Mutations in a minibinder against a Puccinia striiformis protein

The target is the integrase SAM-like N-terminal domain-containing protein of Puccinia striiformis.

Target sequence: MDTKKIQHFIHNGSTNQTLAPPDLRVLDGWKWSTLLGYNTAVKKFEDFKRSTGVTHYKLPITPKDVYSFVTWAGRGVGDEGTTKINATSLKNYLFAIKAWHTFHNALYPYQTERRVKLMLKASGRHDATIPKRPEKAPVLIADLADLF

Starting binder sequence: SVREYFAGLSDEELFEVLYEIEFEAKGGARSSRSRAARRRYRRIARLARAEQDQLARQIDEESQ

All structures and binding effects described here are computed predictions, not measurements.

Variant 1. Y19R appears strongly detrimental to predicted binding. In the incumbent, the best design so far, Tyr19 of the binder's second helix lies against target Gly37, Thr40 and Tyr93, and hydrogen bonds to Asn92 and the Gly37 backbone. With arginine, the binder cannot be placed reliably. A flexible, charged chain is probably a poor substitute for a flat ring with a polar tip.

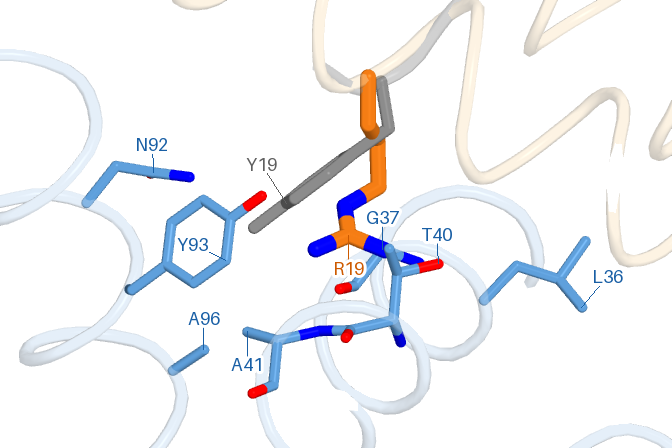
Y19R overlaid on the incumbent's pose near target Gly37, Thr40, Asn92 and Tyr93, with the old side chain gray, the new one orange and target residues blue. The close-ups each come from a single predicted structure, whose polar contacts are dashed; only those that persist from model to model count as bonds in the text.

Variant 2. When Y19S and R40I enter the binder, predicted affinity falls. The binder adopts a different pose, in which the short Ser19 reaches only target Thr40. In the third helix, Ile40 gives up arginine's contact with target Glu135 and its salt bridge to Asp143. Either loss could be responsible.

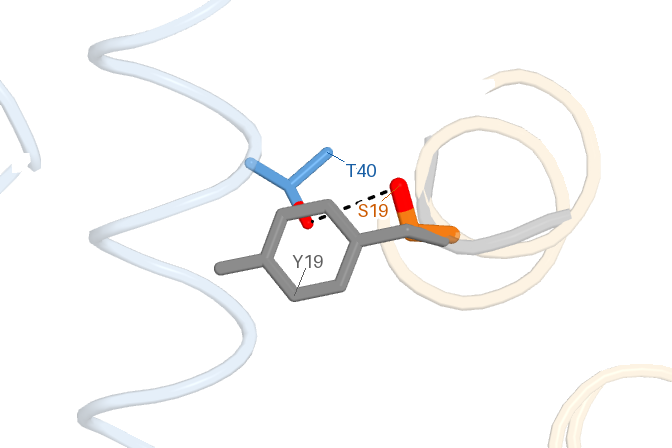
Y19S beside target Thr40, with the old binder overlaid on the new pose.

Variant 3. Under F23T and R30Q, expected affinity drops steeply, and the binder's position becomes uncertain. In the incumbent's second helix, Phe23 rests on target Ser89 and Asn92 and bonds to Ser89 through its backbone, while Arg30 only grazes Thr88. The missing ring is the likelier cause, though the mutations are not separated.

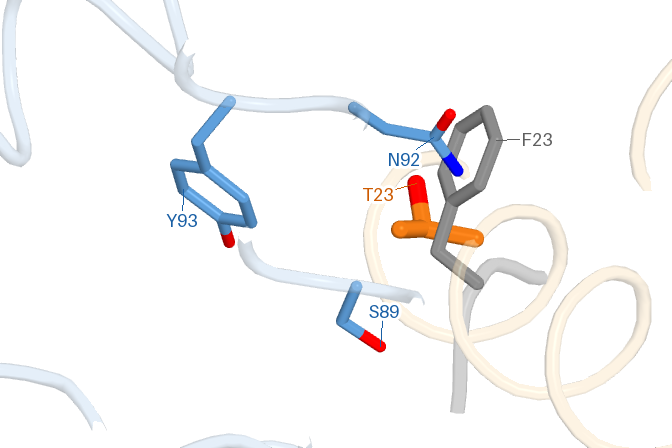
F23T with target Ser89, Asn92 and Tyr93.

Variant 4. For E16S with A56D, the computed verdict is highly unfavorable, and no dependable complex emerges. Serine cannot reproduce binder Glu16's salt bridge to target Lys43. Binder Ala56, in the third helix, sits against target Ser33 with its backbone bonded to Trp32, a close approach that may leave little room for a carboxylate.

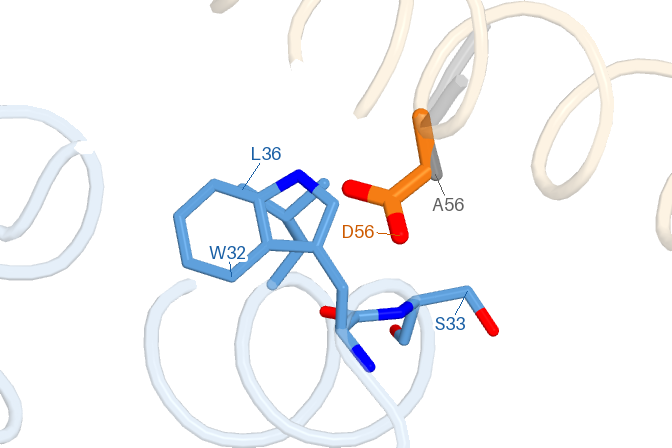
A56D overlaid on the incumbent's pose near target Trp32, Ser33 and Leu36.

Variant 5. D60Q behaves in the prediction as a much improved binder. Asp60, late in the third helix, only brushes target Met1, Asp2 and Trp32, whereas Gln60 settles against Trp32. The pose shifts, and binder Glu24 gains contact with target Ile141. A longer, neutral side chain plausibly suits the indole and removes a negative charge near Asp2. This variant becomes the incumbent.

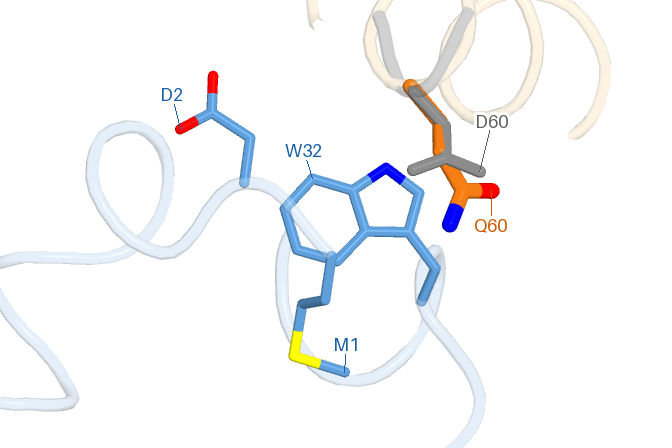
D60Q with target Met1, Asp2 and Trp32.

Variant 6. E16T with Y19Q appears very damaging to modelled binding, leaving the pose unresolved. Threonine lacks the charge that pairs binder Glu16 with target Lys43. Glutamine can form hydrogen bonds, but lacks the ring that Tyr19 lays against target Gly37 and Tyr93. Both losses may contribute.

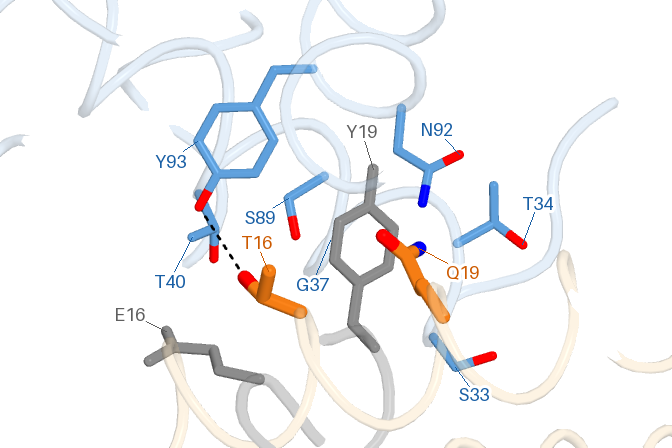
Y19Q and E16T with target Gly37, Thr40, Asn92 and Tyr93.

Variant 7. With F15T in the binder, predicted affinity falls sharply, and no trustworthy pose remains. Phe15, in the second helix, covers target Leu36 and Gly37. Glycine leaves the surface of a helix open to a broad ring, and a small, polar threonine probably cannot fill that space.

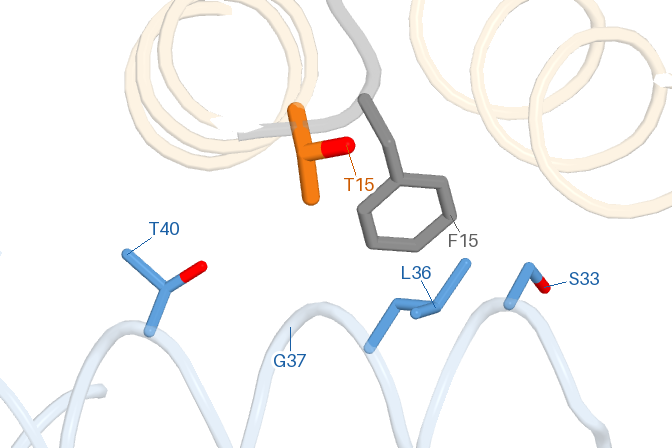
F15T with target Ser33, Leu36, Gly37 and Thr40.

Variant 8. Under F15M and F23Y, computed affinity goes far down, and the docking is uncertain. Methionine keeps binder position 15 hydrophobic but offers target Leu36 and Gly37 no flat face. Tyrosine keeps the ring at 23 but adds a hydroxyl that may fit poorly near target Ser89 and Asn92. Both changes look conservative, and their effects cannot be disentangled.

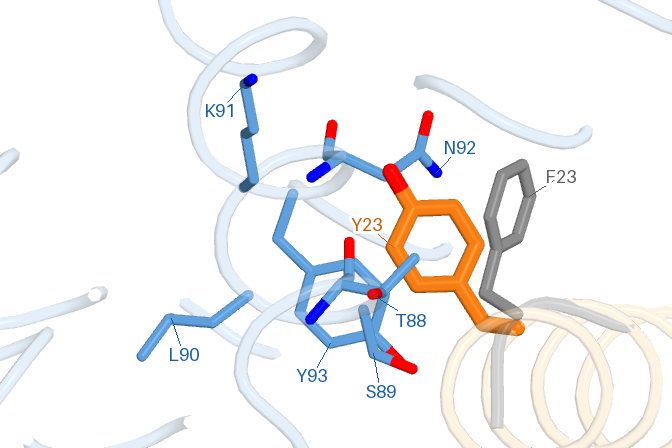
F23Y overlaid on the incumbent's pose near target Ser89, Lys91, Asn92 and Tyr93.

Variant 9. For F23D, the predicted verdict is strongly unfavorable, with no well-defined placement of the binder. A short, charged side chain replaces the ring lying across target Ser89 and Asn92. As a single mutation, it suggests that this patch, although polar, favors a broad nonpolar cover.

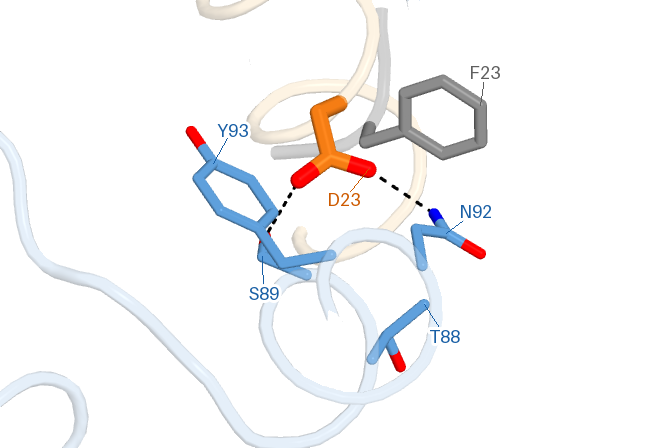
F23D with target Thr88, Ser89, Asn92 and Tyr93.

Variant 10. R43F is modelled as a compromised binder. Arg43, in the third helix, just skims target Ala145, and phenylalanine finds no lasting partner. The pose shifts, separating binder Val2, Tyr5 and Glu24 from target Phe148, Leu147 and Ile141, respectively. The cost seems indirect, arising along the target's hydrophobic C-terminal stretch.

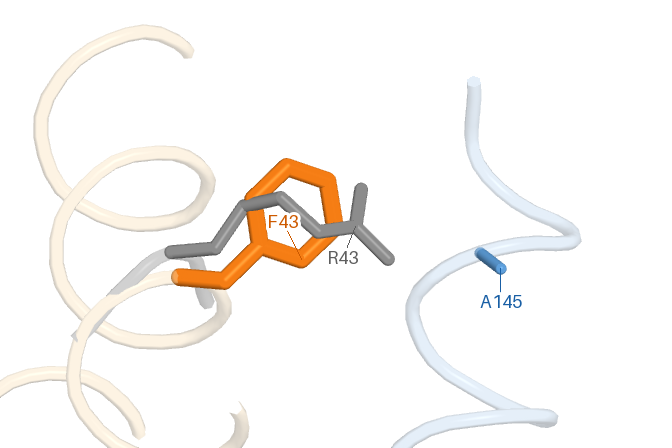
R43F beside target Ala145.

Variant 11. D53E with Q58R appears beneficial to predicted binding. In the third helix, Asp53 hardly reaches target Ser33, but the longer Glu53 hydrogen bonds to it and forms a salt bridge with Lys31. Position 58 has no steady target contact before or after, so the glutamate is the likelier, though unproven, source of the gain. The shifted pose also brings binder Arg49 near the like-charged Lys31, and parts binder Leu18 and Glu24 from target Phe148 and Ile141. Both mutations are carried forward.

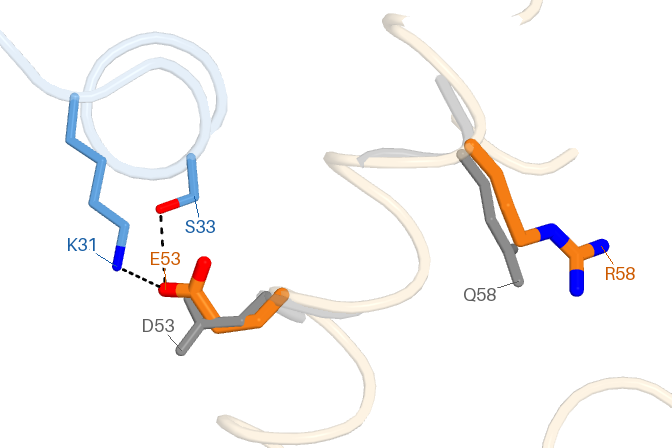
D53E and Q58R, with target Lys31 and Ser33.

Variant 12. When E24P and A56S are introduced, expected affinity falls heavily. Binder Glu24, in the second helix, touches target Ile85 and forms a hydrogen-bond network with Asn86 and Ser89, partly through its backbone. Proline, lacking both a carboxylate and a backbone NH, merely leans on Asn86. As the pose shifts, binder Tyr19 and Phe23 lose their bonds to target Asn92 and Ser89. Ser56 keeps alanine's contacts, so suspicion rests on the proline.

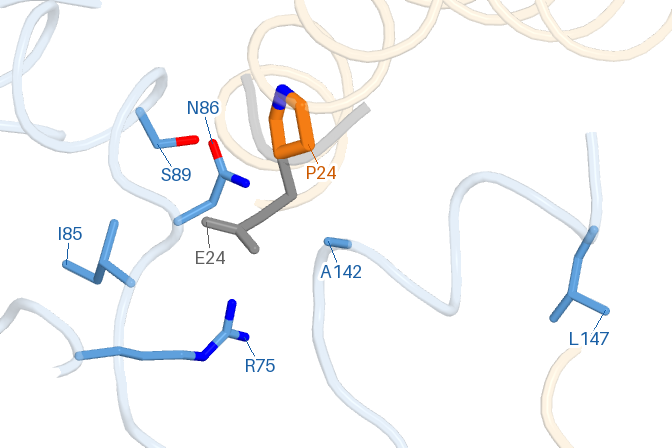
E24P with target Arg75, Ile85, Asn86 and Ser89.

Variant 13. Under Y19R and E53D, modelled affinity goes down greatly, and the pose is again indeterminate. The binder loses its tyrosine ring over target Gly37 and shortens the acid that reaches Lys31. Y19R alone was heavily penalized earlier, so it may explain the whole result.

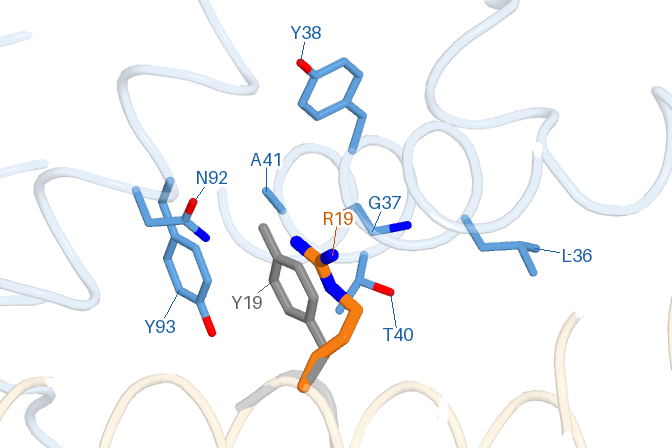
Y19R overlaid on the incumbent's pose near target Gly37, Thr40, Asn92 and Tyr93.

Variant 14. For K26L, the computed verdict is neutral. At this second-helix position, lysine and leucine alike make only glancing contact with target Thr88, so the charge seems to matter little. The incumbent stays.

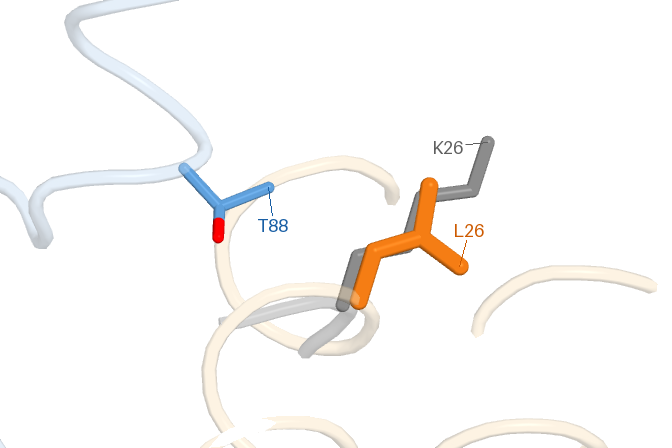
K26L beside target Thr88.

Variant 15. G27Y with E53Y behaves in the prediction as a severely compromised binder. Tyr27 presses on target Asn86, which glycine scarcely met, while Tyr53 forfeits the links to Lys31 and Ser33. In the shifted pose, binder Glu24 loses Ile85 and its backbone bond to Asn86, and Tyr19 loses its bond to Asn92. New contacts, including a salt bridge from binder Glu20 to target Lys44, do not compensate. Crowding at 27 and the lost charge at 53 are both plausible causes.

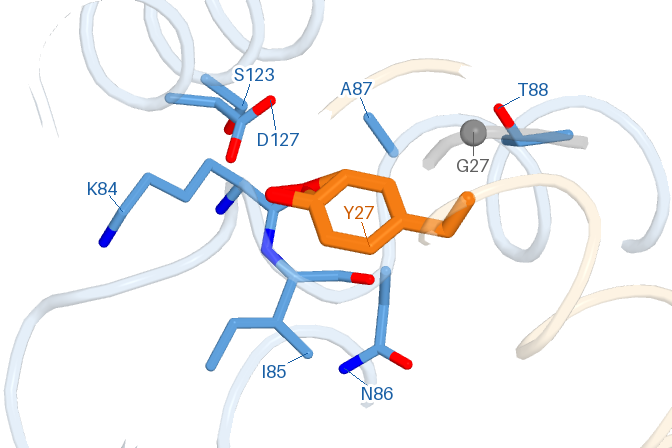
G27Y with target Ile85, Asn86, Ala87 and Thr88.

Variant 16. F15I appears highly detrimental to computed binding. Isoleucine still meets target Leu36 but no longer covers Gly37. Binder Tyr19 also loses its bond to the Gly37 backbone, and Glu24 its contact with target Ile85. Hydrophobicity alone seems insufficient at 15, where the ring may help seat the whole helix.

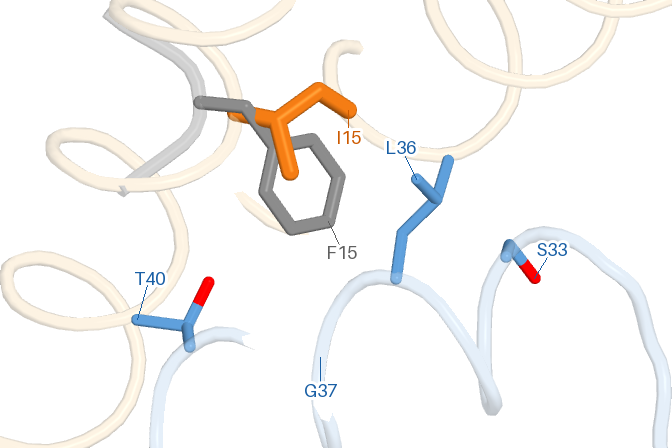
F15I with target Ser33, Leu36, Gly37 and Thr40.

Variant 17. With F15L and E53D in the binder, predicted affinity falls steeply, and no reliable arrangement is found. Leucine removes the flat face over target Leu36 and Gly37, while aspartate has less reach toward Lys31. The result fits a preference for phenylalanine at 15 but does not isolate it.

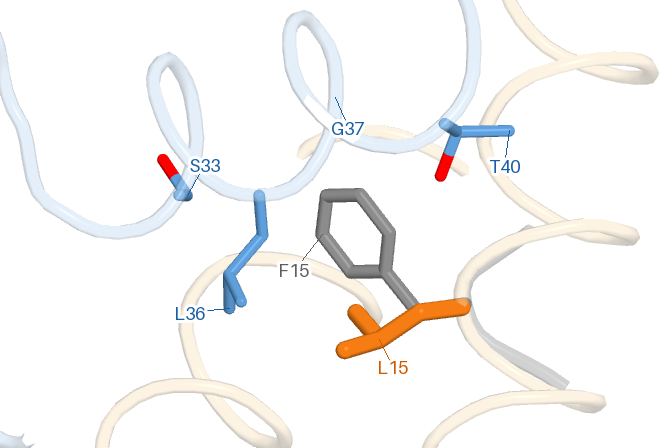
F15L with target Ser33, Leu36, Gly37 and Thr40.

Variant 18. Under K26L and G28A, expected affinity goes up. Leu26 still only grazes target Thr88, and Ala28 adds a light touch on Lys132 to glycine's faint contact with Asn86. Binder Leu18 and Glu24 regain target Phe148 and Ile141, and binder Arg49 leaves the vicinity of Lys31. Since K26L alone was neutral, G28A is implicated, by itself or together with the leucine. Its contacts explain little; alanine may instead steady the second helix. Both mutations are kept.

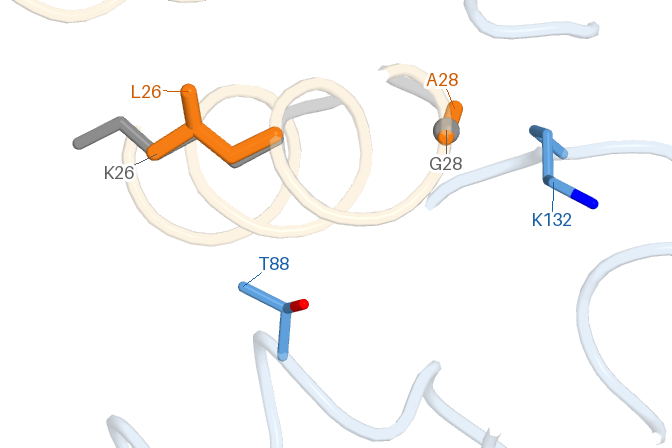
G28A and K26L with target Thr88 and Lys132.

This last incumbent is the best design overall. It carries K26L, G28A, D53E, Q58R and D60Q, has a confidently modelled interface, and is predicted to bind far better than the starting design.

Final binder sequence: SVREYFAGLSDEELFEVLYEIEFEALGAARSSRSRAARRRYRRIARLARAEQEQLARRIQEESQ

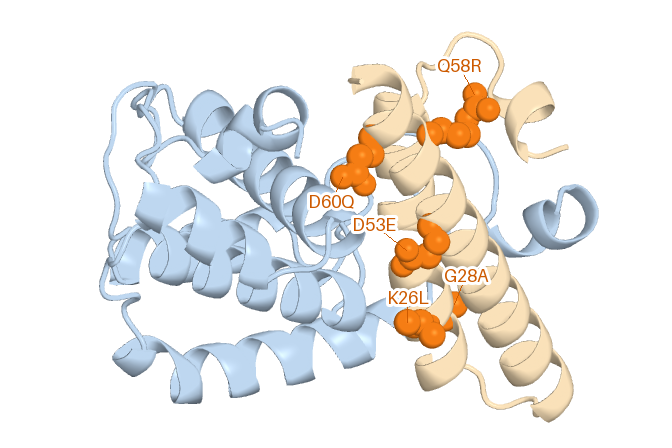
The whole final complex, with the target pale blue, the binder pale orange and side chains that differ from the start as orange spheres.

The predictions favor a binder whose second helix presents a row of rings: Phe15 over target Leu36 and Gly37, Tyr19 bridging Gly37 and Asn92, and Phe23 across Ser89 and Asn92. Flanking them, Glu16 pairs with target Lys43 and Glu24 bonds to Asn86 and Ser89, although neither glutamate was changed alone.

In the third helix, the predictions favor reach and matched chemistry: a neutral glutamine at 60 against target Trp32, and probably a glutamate at 53 for Lys31 and Ser33. Alanine at 28 is favored, at least alongside Leu26. The target's hydrophobic stretch from Ile141 to Phe148 is met by nonpolar binder residues, including Val2, Tyr5, Leu18, Ile21, Ile44 and Leu47, which no variant tests directly.

The modelling argues against replacing the rings with small, charged or aliphatic side chains, and against phenylalanine at 43. With less certainty, because they came paired with other mutations, it also disfavors proline at 24, aspartate at 56, and tyrosine at 27 or 53.